The starting design was a nanobody of 118 residues, placed against the mRNA interferase MazF3 from Actinomycetes.

Target: MRPIHAAHLDKTRLVLILTREIVRPHLNRVTVAPISSTIRGLSTEVPVGTANGLDHDSVISCDNIVTMPVAALGRHLGYLLPAQEEDLSAAIRAAFDLD

Starting binder: QVKLEESGGGLVQAGGSLRLSCAASGSTSSIRIMGWFRQAPGKEREFVADITWSTGSTYYADSVKGRFTIYRDNYKNTVYLQMNSLKPEDTAVYYCNADLKYSDDDYWGQGTQVTVSS

Here is the predicted structure of the unmutated complex.
Amino acid sequence: MRPIHAAHLDKTRLVLILTREIVRPHLNRVTVAPISSTIRGLSTEVPVGTANGLDHDSVISCDNIVTMPVAALGRHLGYLLPAQEEDLSAAIRAAFDLD
Amino acid sequence: QVKLEESGGGLVQAGGSLRLSCAASGSTSSIRIMGWFRQAPGKEREFVADITWSTGSTYYADSVKGRFTIYRDNYKNTVYLQMNSLKPEDTAVYYCNADLKYSDDDYWGQGTQVTVSS
């Protein structure tokens, strides 16, 4: 399951790890999708909440995918659930105009 | 609105200790995570430690693990940073930060100076 972490850049943010877990130990940077409390209802958003280890309803924003230093990755908060993987795939395809 | 007031900074010799306090006031029921960042002259602000409001789970930057302890008092809406075995490299302005459940914006204190002399 894809982990959700805090990320400590210029401020504390929540992120979903997109980089495959098998390659992460070999990298010093990681690609993530930010999690926002502002829910816009876009096809590029994936709903997440308390089932994922969060304290309120939020969205993964695939329009704001970014690569960040592994050193800025903070505490583990939870996971994207297996049932949400298809929604994530659809949101990423929408964000990048993929078929 | 959340207001944050830091206290407890000062001058201390290397190897010494300080305890920083951050008292939160205002709409404090929305606080998710409180913690500390620091900024030394000519450097970018860097993470030090934080604590989740609901569970008390703590997290530390590698540079302070084993020396600093963060803890909270929910009745006083206050977070403390116990800083032990201080080094000159710990000299910075320490800022309290609050992350909120229902906003992507953070709240910051004014900062408190910590100076560690060799």
């Amino acid at each position: 399951m894809r982990p959700i972490h805090a990320a400590h850049l210029d401020k504390t943010r929540l992120v979903l790890i997109l980089t495959r877990e098998i390659v992460r130990p070999h990298l010093n940077r990681v690609t993530v999708a930010p999690i926002s409390s502002t829910i816009r209802g876009l096809s590029t958003e994936v709903p997440v909440g308390t089932a994922n280890g969060l304290d309120h309803d939020s969205v993964i924003s695939c329009d704001n995918i970014v690569t960040m230093p592994v050193a800025a990755l903070g505490r583990h908060l939870g996971y994207l659930l297996p049932a949400q993987e298809e929604d994530l795939s659809a949101a990423i395809r929408a964000a990048f105009d993929l078929d | 609105q959340v207001k944050l007031e830091e206290s407890g900074g000062g001058l201390v010799q290397a190897g010494g200790s300080l305890r920083l306090s951050c008292a939160a006031s205002g709409s404090t029921s929305s606080i998710r995570i409180m913690g500390w960042f620091r900024q030394a002259p000519g450097k970018e602000r860097e993470f030090v430690a934080d604590i989740t409001w609901s569970t008390g789970s703590t997290y530390y930057a590698d540079s302070v693990k084993g020396r600093f302890t963060i803890y909270r008092d929910n009745y006083k809406n206050t977070v403390y940073l116990q800083m032990n075995s201080l080094k000159p490299e710990d000299t910075a302005v320490y800022y309290c930060n609050a992350d909120l459940k229902y906003s992507d914006d953070d709240y910051w204190g004014q900062g408190t100076q910590v100076t560690v002399s060799s």

Numbering is sequential along each chain, with no antibody scheme. Every structure and binding outcome here was predicted, not measured.

The binder's Arg32 (CDR1) and Asp50 (CDR2) formed salt bridges with target Asp55 and Arg75, respectively. Its CDR3 reached target His56 and Ser36 to Thr38, while its framework aromatics rested on target His8 and Lys11. Each mutant was made from, and compared with, the best design so far, called the parent sequence.

## Mutant 1: Arg32Trp

Carrying Arg32Trp, the predicted complex appeared less stable than the parent's. Tryptophan could not replace the salt bridge to target Asp55, and no reliable pose emerged.

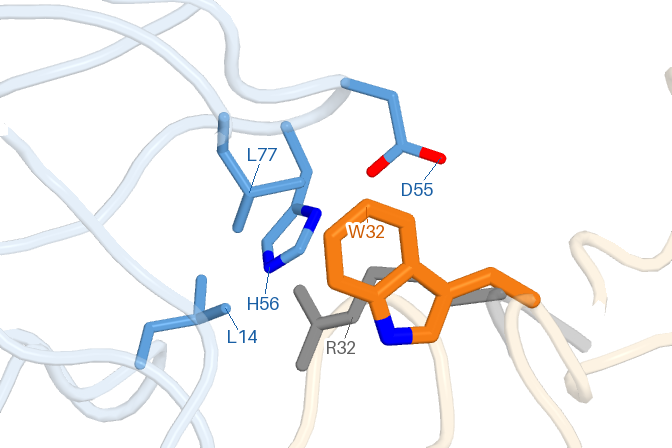
Arg32Trp near target Asp55 and His56, with the old side chain gray, the new one orange and target residues blue. Only one of the repeated predictions is pictured each time, with dashes for its possible hydrogen bonds; the description keeps to bonds found in a majority of the models.

## Mutant 2: Tyr59Asn

The Tyr59Asn binder was a weaker predicted hit. This CDR2 tyrosine had covered target His8, Gly74 and Arg75 and hydrogen-bonded to the Leu73 backbone. Asparagine was probably too small for that surface, though its pose was uncertain.

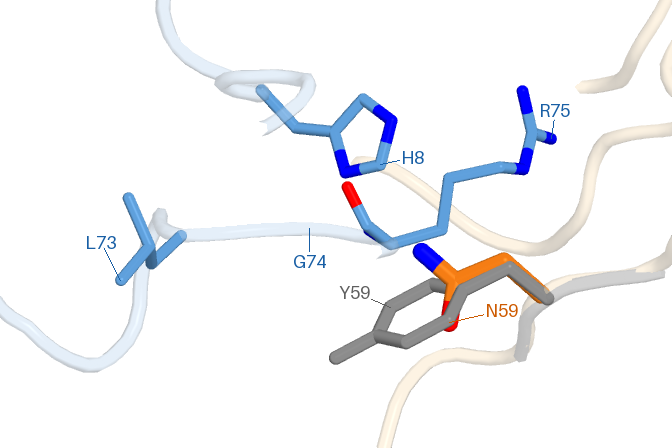
Tyr59Asn, overlaid on the parent's pose, near target His8, Gly74 and Arg75.

## Mutant 3: Asp50Asn

Against the target, Asp50Asn made for a worse binder in the prediction. The aspartate had hydrogen-bonded to target His8 and paired with Arg75. No dependable pose was found with the similarly sized but neutral amide, suggesting that charge mattered.

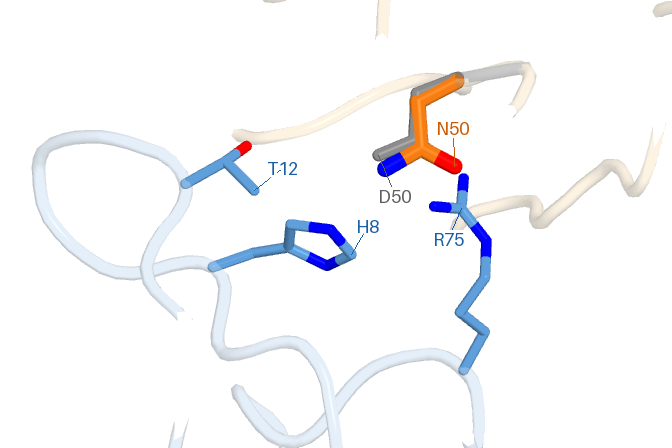
Asp50Asn, overlaid on the parent's pose, near target His8 and Arg75.

## Mutant 4: Asp99Met

With Asp99Met, predicted binding went up sharply. This CDR3 aspartate had only grazed target Thr12, whereas methionine packed against Thr12 and Leu14, plausibly a better match for their nonpolar atoms. The pose also shifted: binder Glu44 gained a salt bridge to target Arg29, while binder Phe47 and Asp50 let go of target His8. This mutant became the parent sequence.

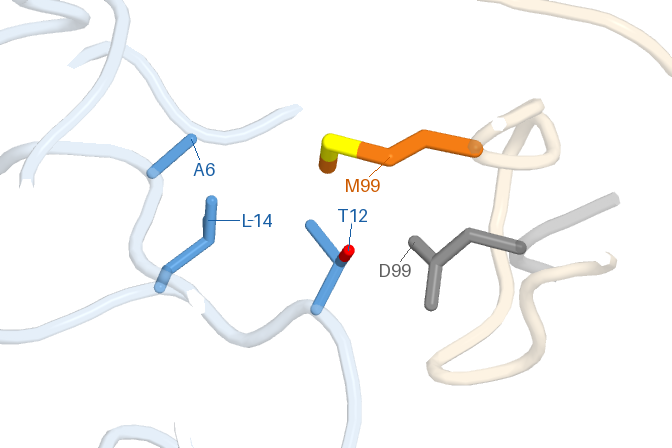
Asp99Met beside target Thr12 and Leu14.

## Mutant 5: Tyr59Trp

With Tyr59Trp, the modelled association seemed to deteriorate. The larger ring added target His8 to the tyrosine's contacts with Gly74 and Arg75. The binder shifted, regaining other His8 contacts but losing the bridge to target Arg29. These trades did not clearly explain the decline.

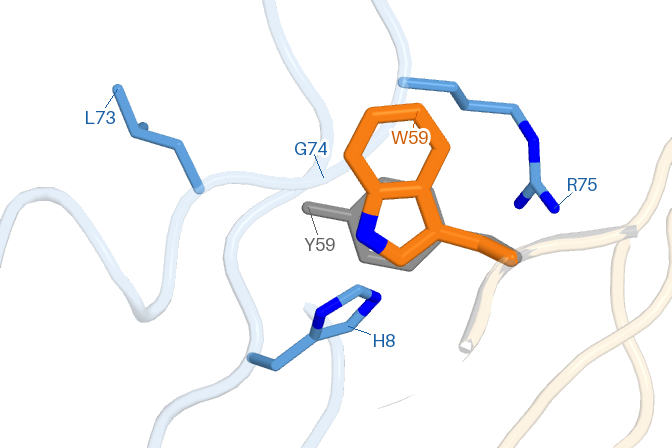
Tyr59Trp, shown in the new pose, near target His8, Gly74 and Arg75.

## Mutant 6: Asp50Lys, Asn97Arg, Asp105Glu, Asp106Glu

Carrying Asp50Lys, Asn97Arg, Asp105Glu and Asp106Glu, the predicted complex appeared far less stable. No trustworthy pose remained. In CDR3, Asn97 and Asp106 had hydrogen-bonded to target Thr12, and Asp105 had brushed Lys11. Lysine facing target Arg75 could have been repulsive, but no swap was isolated.

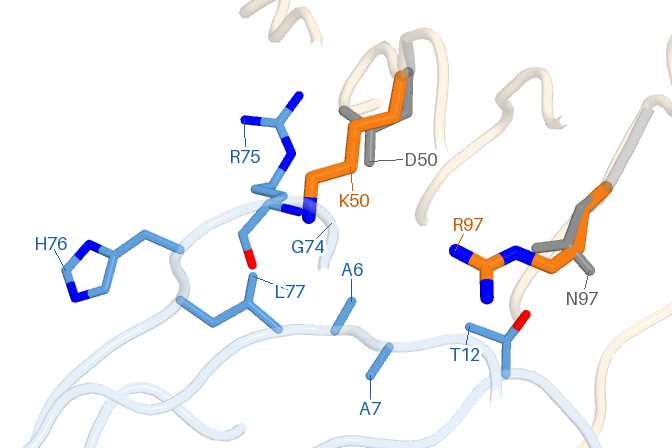
Asp50Lys and Asn97Arg, overlaid on the parent's pose, near target Thr12 and Arg75.

## Mutant 7: Ile33Glu, Asp50Ser, Ser103Lys, Asp104Glu

The binder with Ile33Glu, Asp50Ser, Ser103Lys and Asp104Glu was a much weaker predicted hit. It could not be placed reliably. Ile33 and Ser103 had made only glancing contacts, but Asp50 had paired with target Arg75, and Asp104 had hydrogen-bonded to target Ser37. Any of the swaps could have contributed.

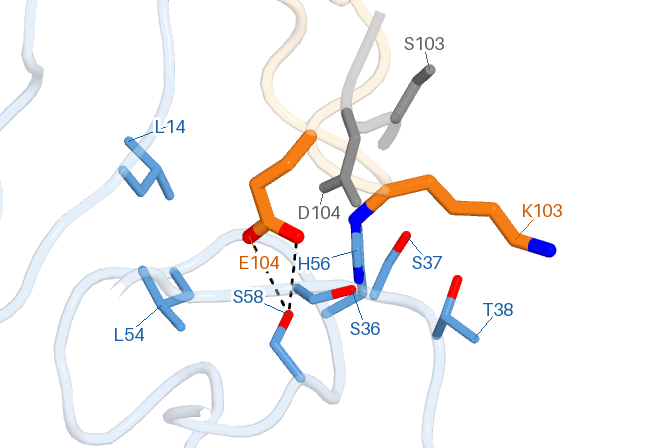
Asp104Glu and Ser103Lys near target Ser36, Ser37 and His56.

## Mutant 8: Ile33Asp

Ile33Asp made for a far worse binder in the model. The CDR1 isoleucine had scarcely met target Arg75 and Leu77, so contacts hardly explained why the pose became uncertain. Perhaps an acid was poorly tolerated near Leu77 or disturbed the binder's loop.

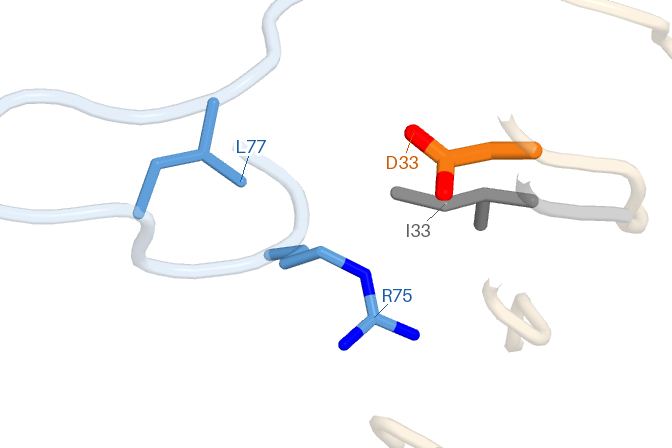
Ile33Asp near target Arg75 and Leu77.

## Mutant 9: Thr52Ala

With Thr52Ala, predicted binding stayed put. Both side chains only skimmed target Arg75, so trimming this CDR2 residue apparently cost little. The parent sequence was retained.

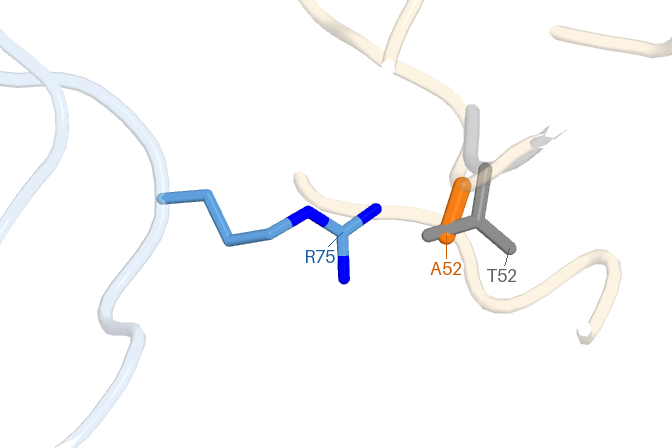
Thr52Ala beside target Arg75.

## Mutant 10: Ser30Arg, Thr55Asp, Tyr59Trp, Ser103Thr

With Ser30Arg, Thr55Asp, Tyr59Trp and Ser103Thr, the modelled association seemed to improve. Binder positions 30 (CDR1) and 55 (CDR2) had no lasting target contact before or after, and position 103 (CDR3) still only brushed target His56. Trp59 again reached target His8. As the pose shifted, binder Arg45 hydrogen-bonded to the target's Asp10 backbone, and the bridge to target Arg29 was lost.

Tyr59Trp alone had fared worse, so the gain apparently depended on its companions, in a way the contacts left unclear. All four swaps entered the parent sequence.

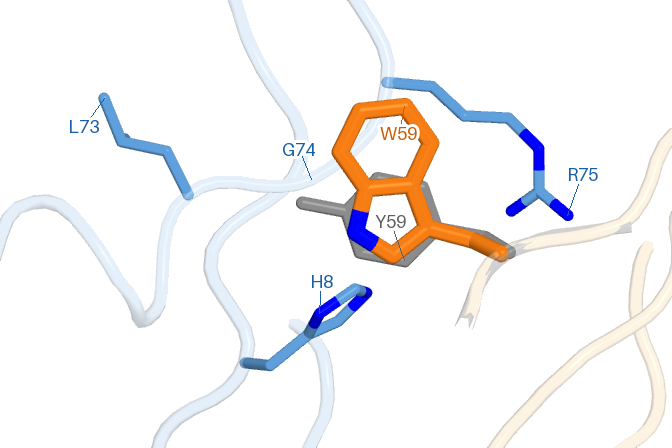
Tyr59Trp, shown in the new pose, beside target His8, Gly74 and Arg75.

## Mutant 11: Thr58Glu

Carrying Thr58Glu, the predicted complex appeared about as stable as the parent's. Like the threonine, this CDR2 glutamate only grazed target Arg75: a nearby opposite charge did not guarantee a salt bridge. The swap was not kept.

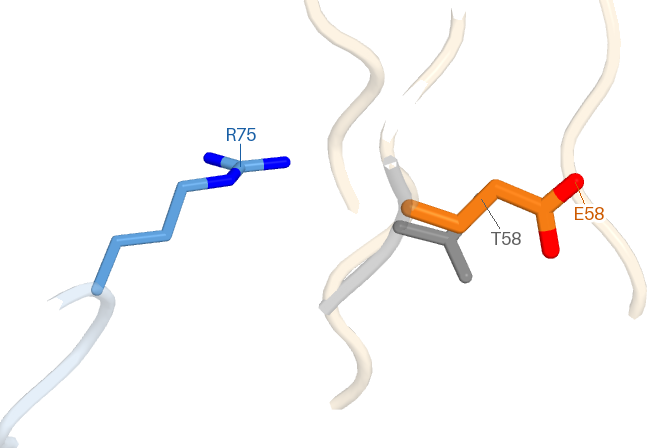
Thr58Glu near target Arg75.

## Mutant 12: Asp104Asn

The Asp104Asn binder was a weaker predicted hit. Aspartate had packed against target Ser36 and Ser37 and hydrogen-bonded to Ser37 and His56. Asparagine made only a hydrogen bond to the target's Ile35 backbone, and binder Asp106 lost its bridge to target Lys11. The site seemed to prefer two accepting oxygens to an amide.

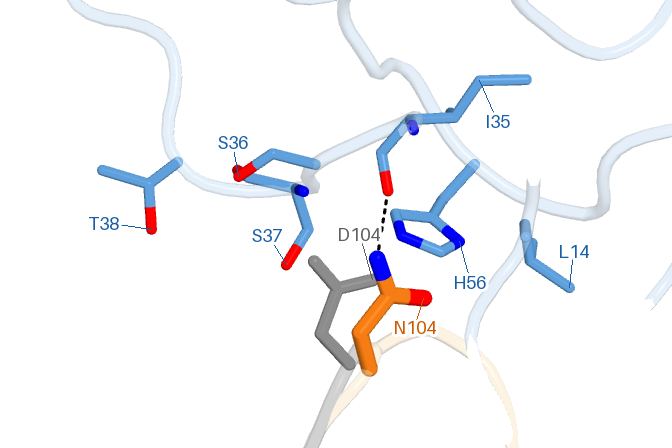
Asp104Asn near target Ile35, Ser36, Ser37 and His56.

## Mutant 13: Arg32Thr, Thr58Leu, Tyr102Phe, Asp106Thr

Together, Arg32Thr, Thr58Leu, Tyr102Phe and Asp106Thr made for a far worse predicted binder. Thr32 lost the salt bridge to target Asp55, and Phe102 (CDR3) lost the tyrosine's packing and backbone hydrogen bond there. Thr106 touched target Lys11 without a salt bridge, while Leu58 still skimmed target Arg75. The weakened grip on Asp55 was a plausible but unproven cause.

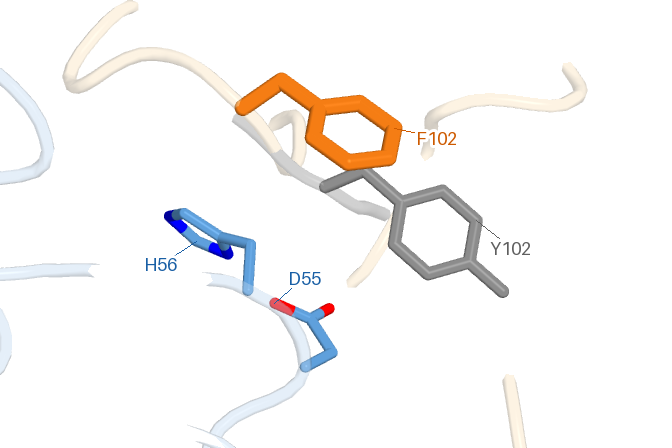
Tyr102Phe near target Asp55 and His56.

## Mutant 14: Ser57Ala

With Ser57Ala, predicted binding went down. This CDR2 position kept its backbone hydrogen bond to target Arg75, so the contacts offered no explanation. The hydroxyl may have supported the local polar network.

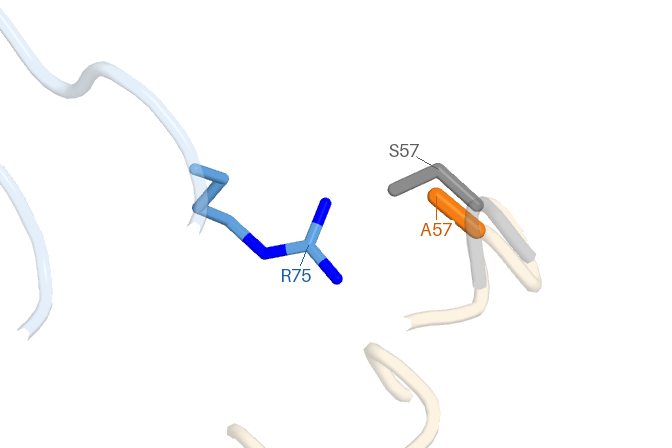
Ser57Ala beside target Arg75.

## Mutant 15: Asp104Tyr

With Asp104Tyr, the modelled association seemed to deteriorate badly. Tyrosine packed against target Leu14, Ser36, Ser37 and His56 and hydrogen-bonded to Ser58, but gave up the aspartate's hydrogen bonds to Ser37 and His56. Broader contact apparently could not replace well-matched polar bonds.

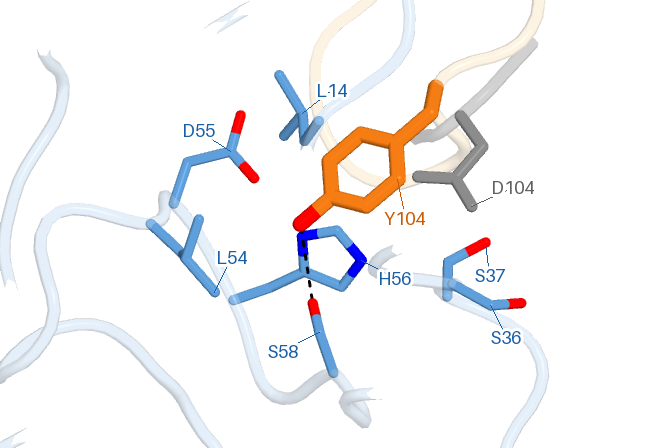
Asp104Tyr among target Leu14, Ser37, His56 and Ser58.

## Mutant 16: Asp50Gln

Carrying Asp50Gln, the predicted complex appeared far less stable. No credible pose was found. As with asparagine, a neutral amide could not form the salt bridge to target Arg75, the likely reason.

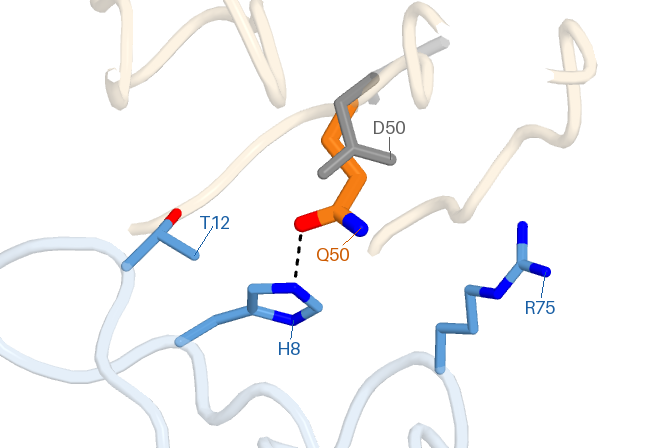
Asp50Gln near target His8, Thr12 and Arg75.

## Mutant 17: Asp106Gln

The Asp106Gln binder was a stronger predicted hit. Glutamine traded the salt bridge with target Lys11 for packing against it and a hydrogen bond to the Thr12 backbone. Its extra reach and ability to donate hydrogen bonds may have outweighed the lost charge. This mutant became the parent sequence.

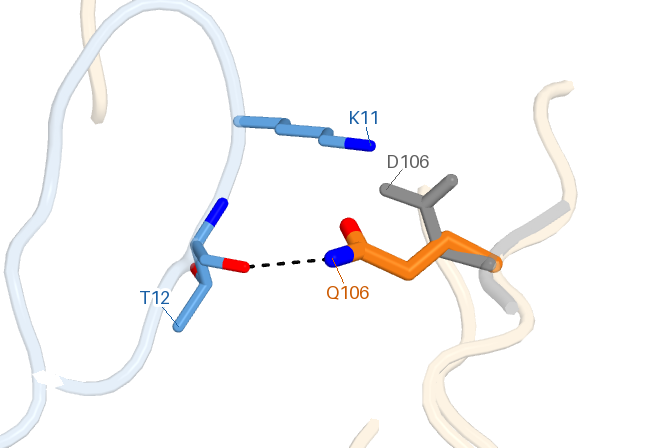
Asp106Gln beside target Lys11 and Thr12.

## Mutant 18: Tyr102Glu

Tyr102Glu made for a worse binder in the prediction. Tyrosine had packed against target Asp55 and hydrogen-bonded to it through the backbone, whereas glutamate only brushed Asp55 and His56. Lost packing and repulsion between the acids probably both counted.

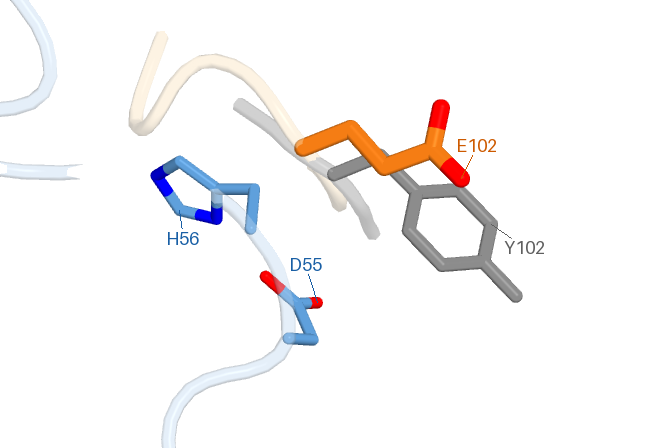
Tyr102Glu near target Asp55 and His56.

## Mutant 19: Asp50Ile, Thr52Arg, Asp104Ser, Gln106Leu

With Asp50Ile, Thr52Arg, Asp104Ser and Gln106Leu, predicted binding fell steeply. The binder moved to a different pose, where the swapped residues no longer met target Arg75, Ser37 or Lys11. Instead, Ile50 touched target Pro47, Arg52 paired with target Asp87, and Ser104 and Leu106 made marginal contacts. Removing several anchors at once probably caused the move.

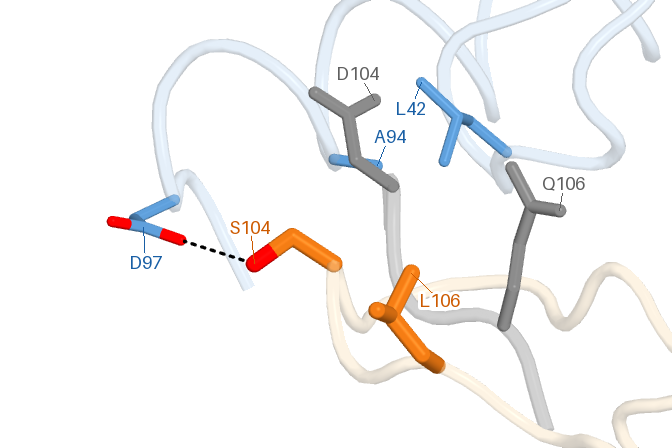
Asp104Ser and Gln106Leu, shown in the new pose, near target Leu42, Ala94 and Asp97.

## The best design and its lessons

Mutant 17 was best overall, carrying Ser30Arg, Thr55Asp, Tyr59Trp, Asp99Met, Ser103Thr and Asp106Gln. Its interface was modelled with confidence, and its predicted binding was far better than the starting design's.

Final binder: QVKLEESGGGLVQAGGSLRLSCAASGSTSRIRIMGWFRQAPGKEREFVADITWSDGSTWYADSVKGRFTIYRDNYKNTVYLQMNSLKPEDTAVYYCNAMLKYTDDQYWGQGTQVTVSS

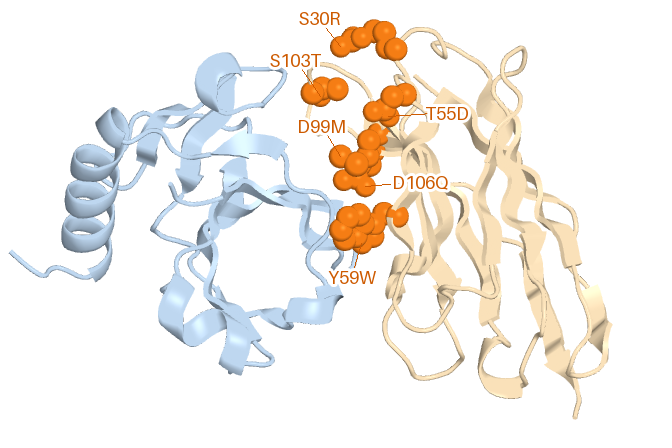
The final complex, with the target pale blue, the binder pale orange and the changed side chains as orange spheres.

The predictions favored three charged anchors on the binder: Arg32 facing target Asp55, Asp50 facing target Arg75, and Asp104 bonding to target Ser37 and His56. Around these they favored methionine at binder position 99 against target Thr12, glutamine at 106 beside target Lys11, tyrosine at 102 on target Asp55, and serine at 57 by target Arg75. Position 59 suited an aromatic ring over target Gly74 and Arg75, with tryptophan favored only alongside other swaps. Binder positions 52 and 58 tolerated the single swaps tried.

The predictions argued against neutralizing the anchors, even with similar amides, against placing acids at binder positions 33 or 102, and against trading the hydrogen bonds of Asp104 for bulk.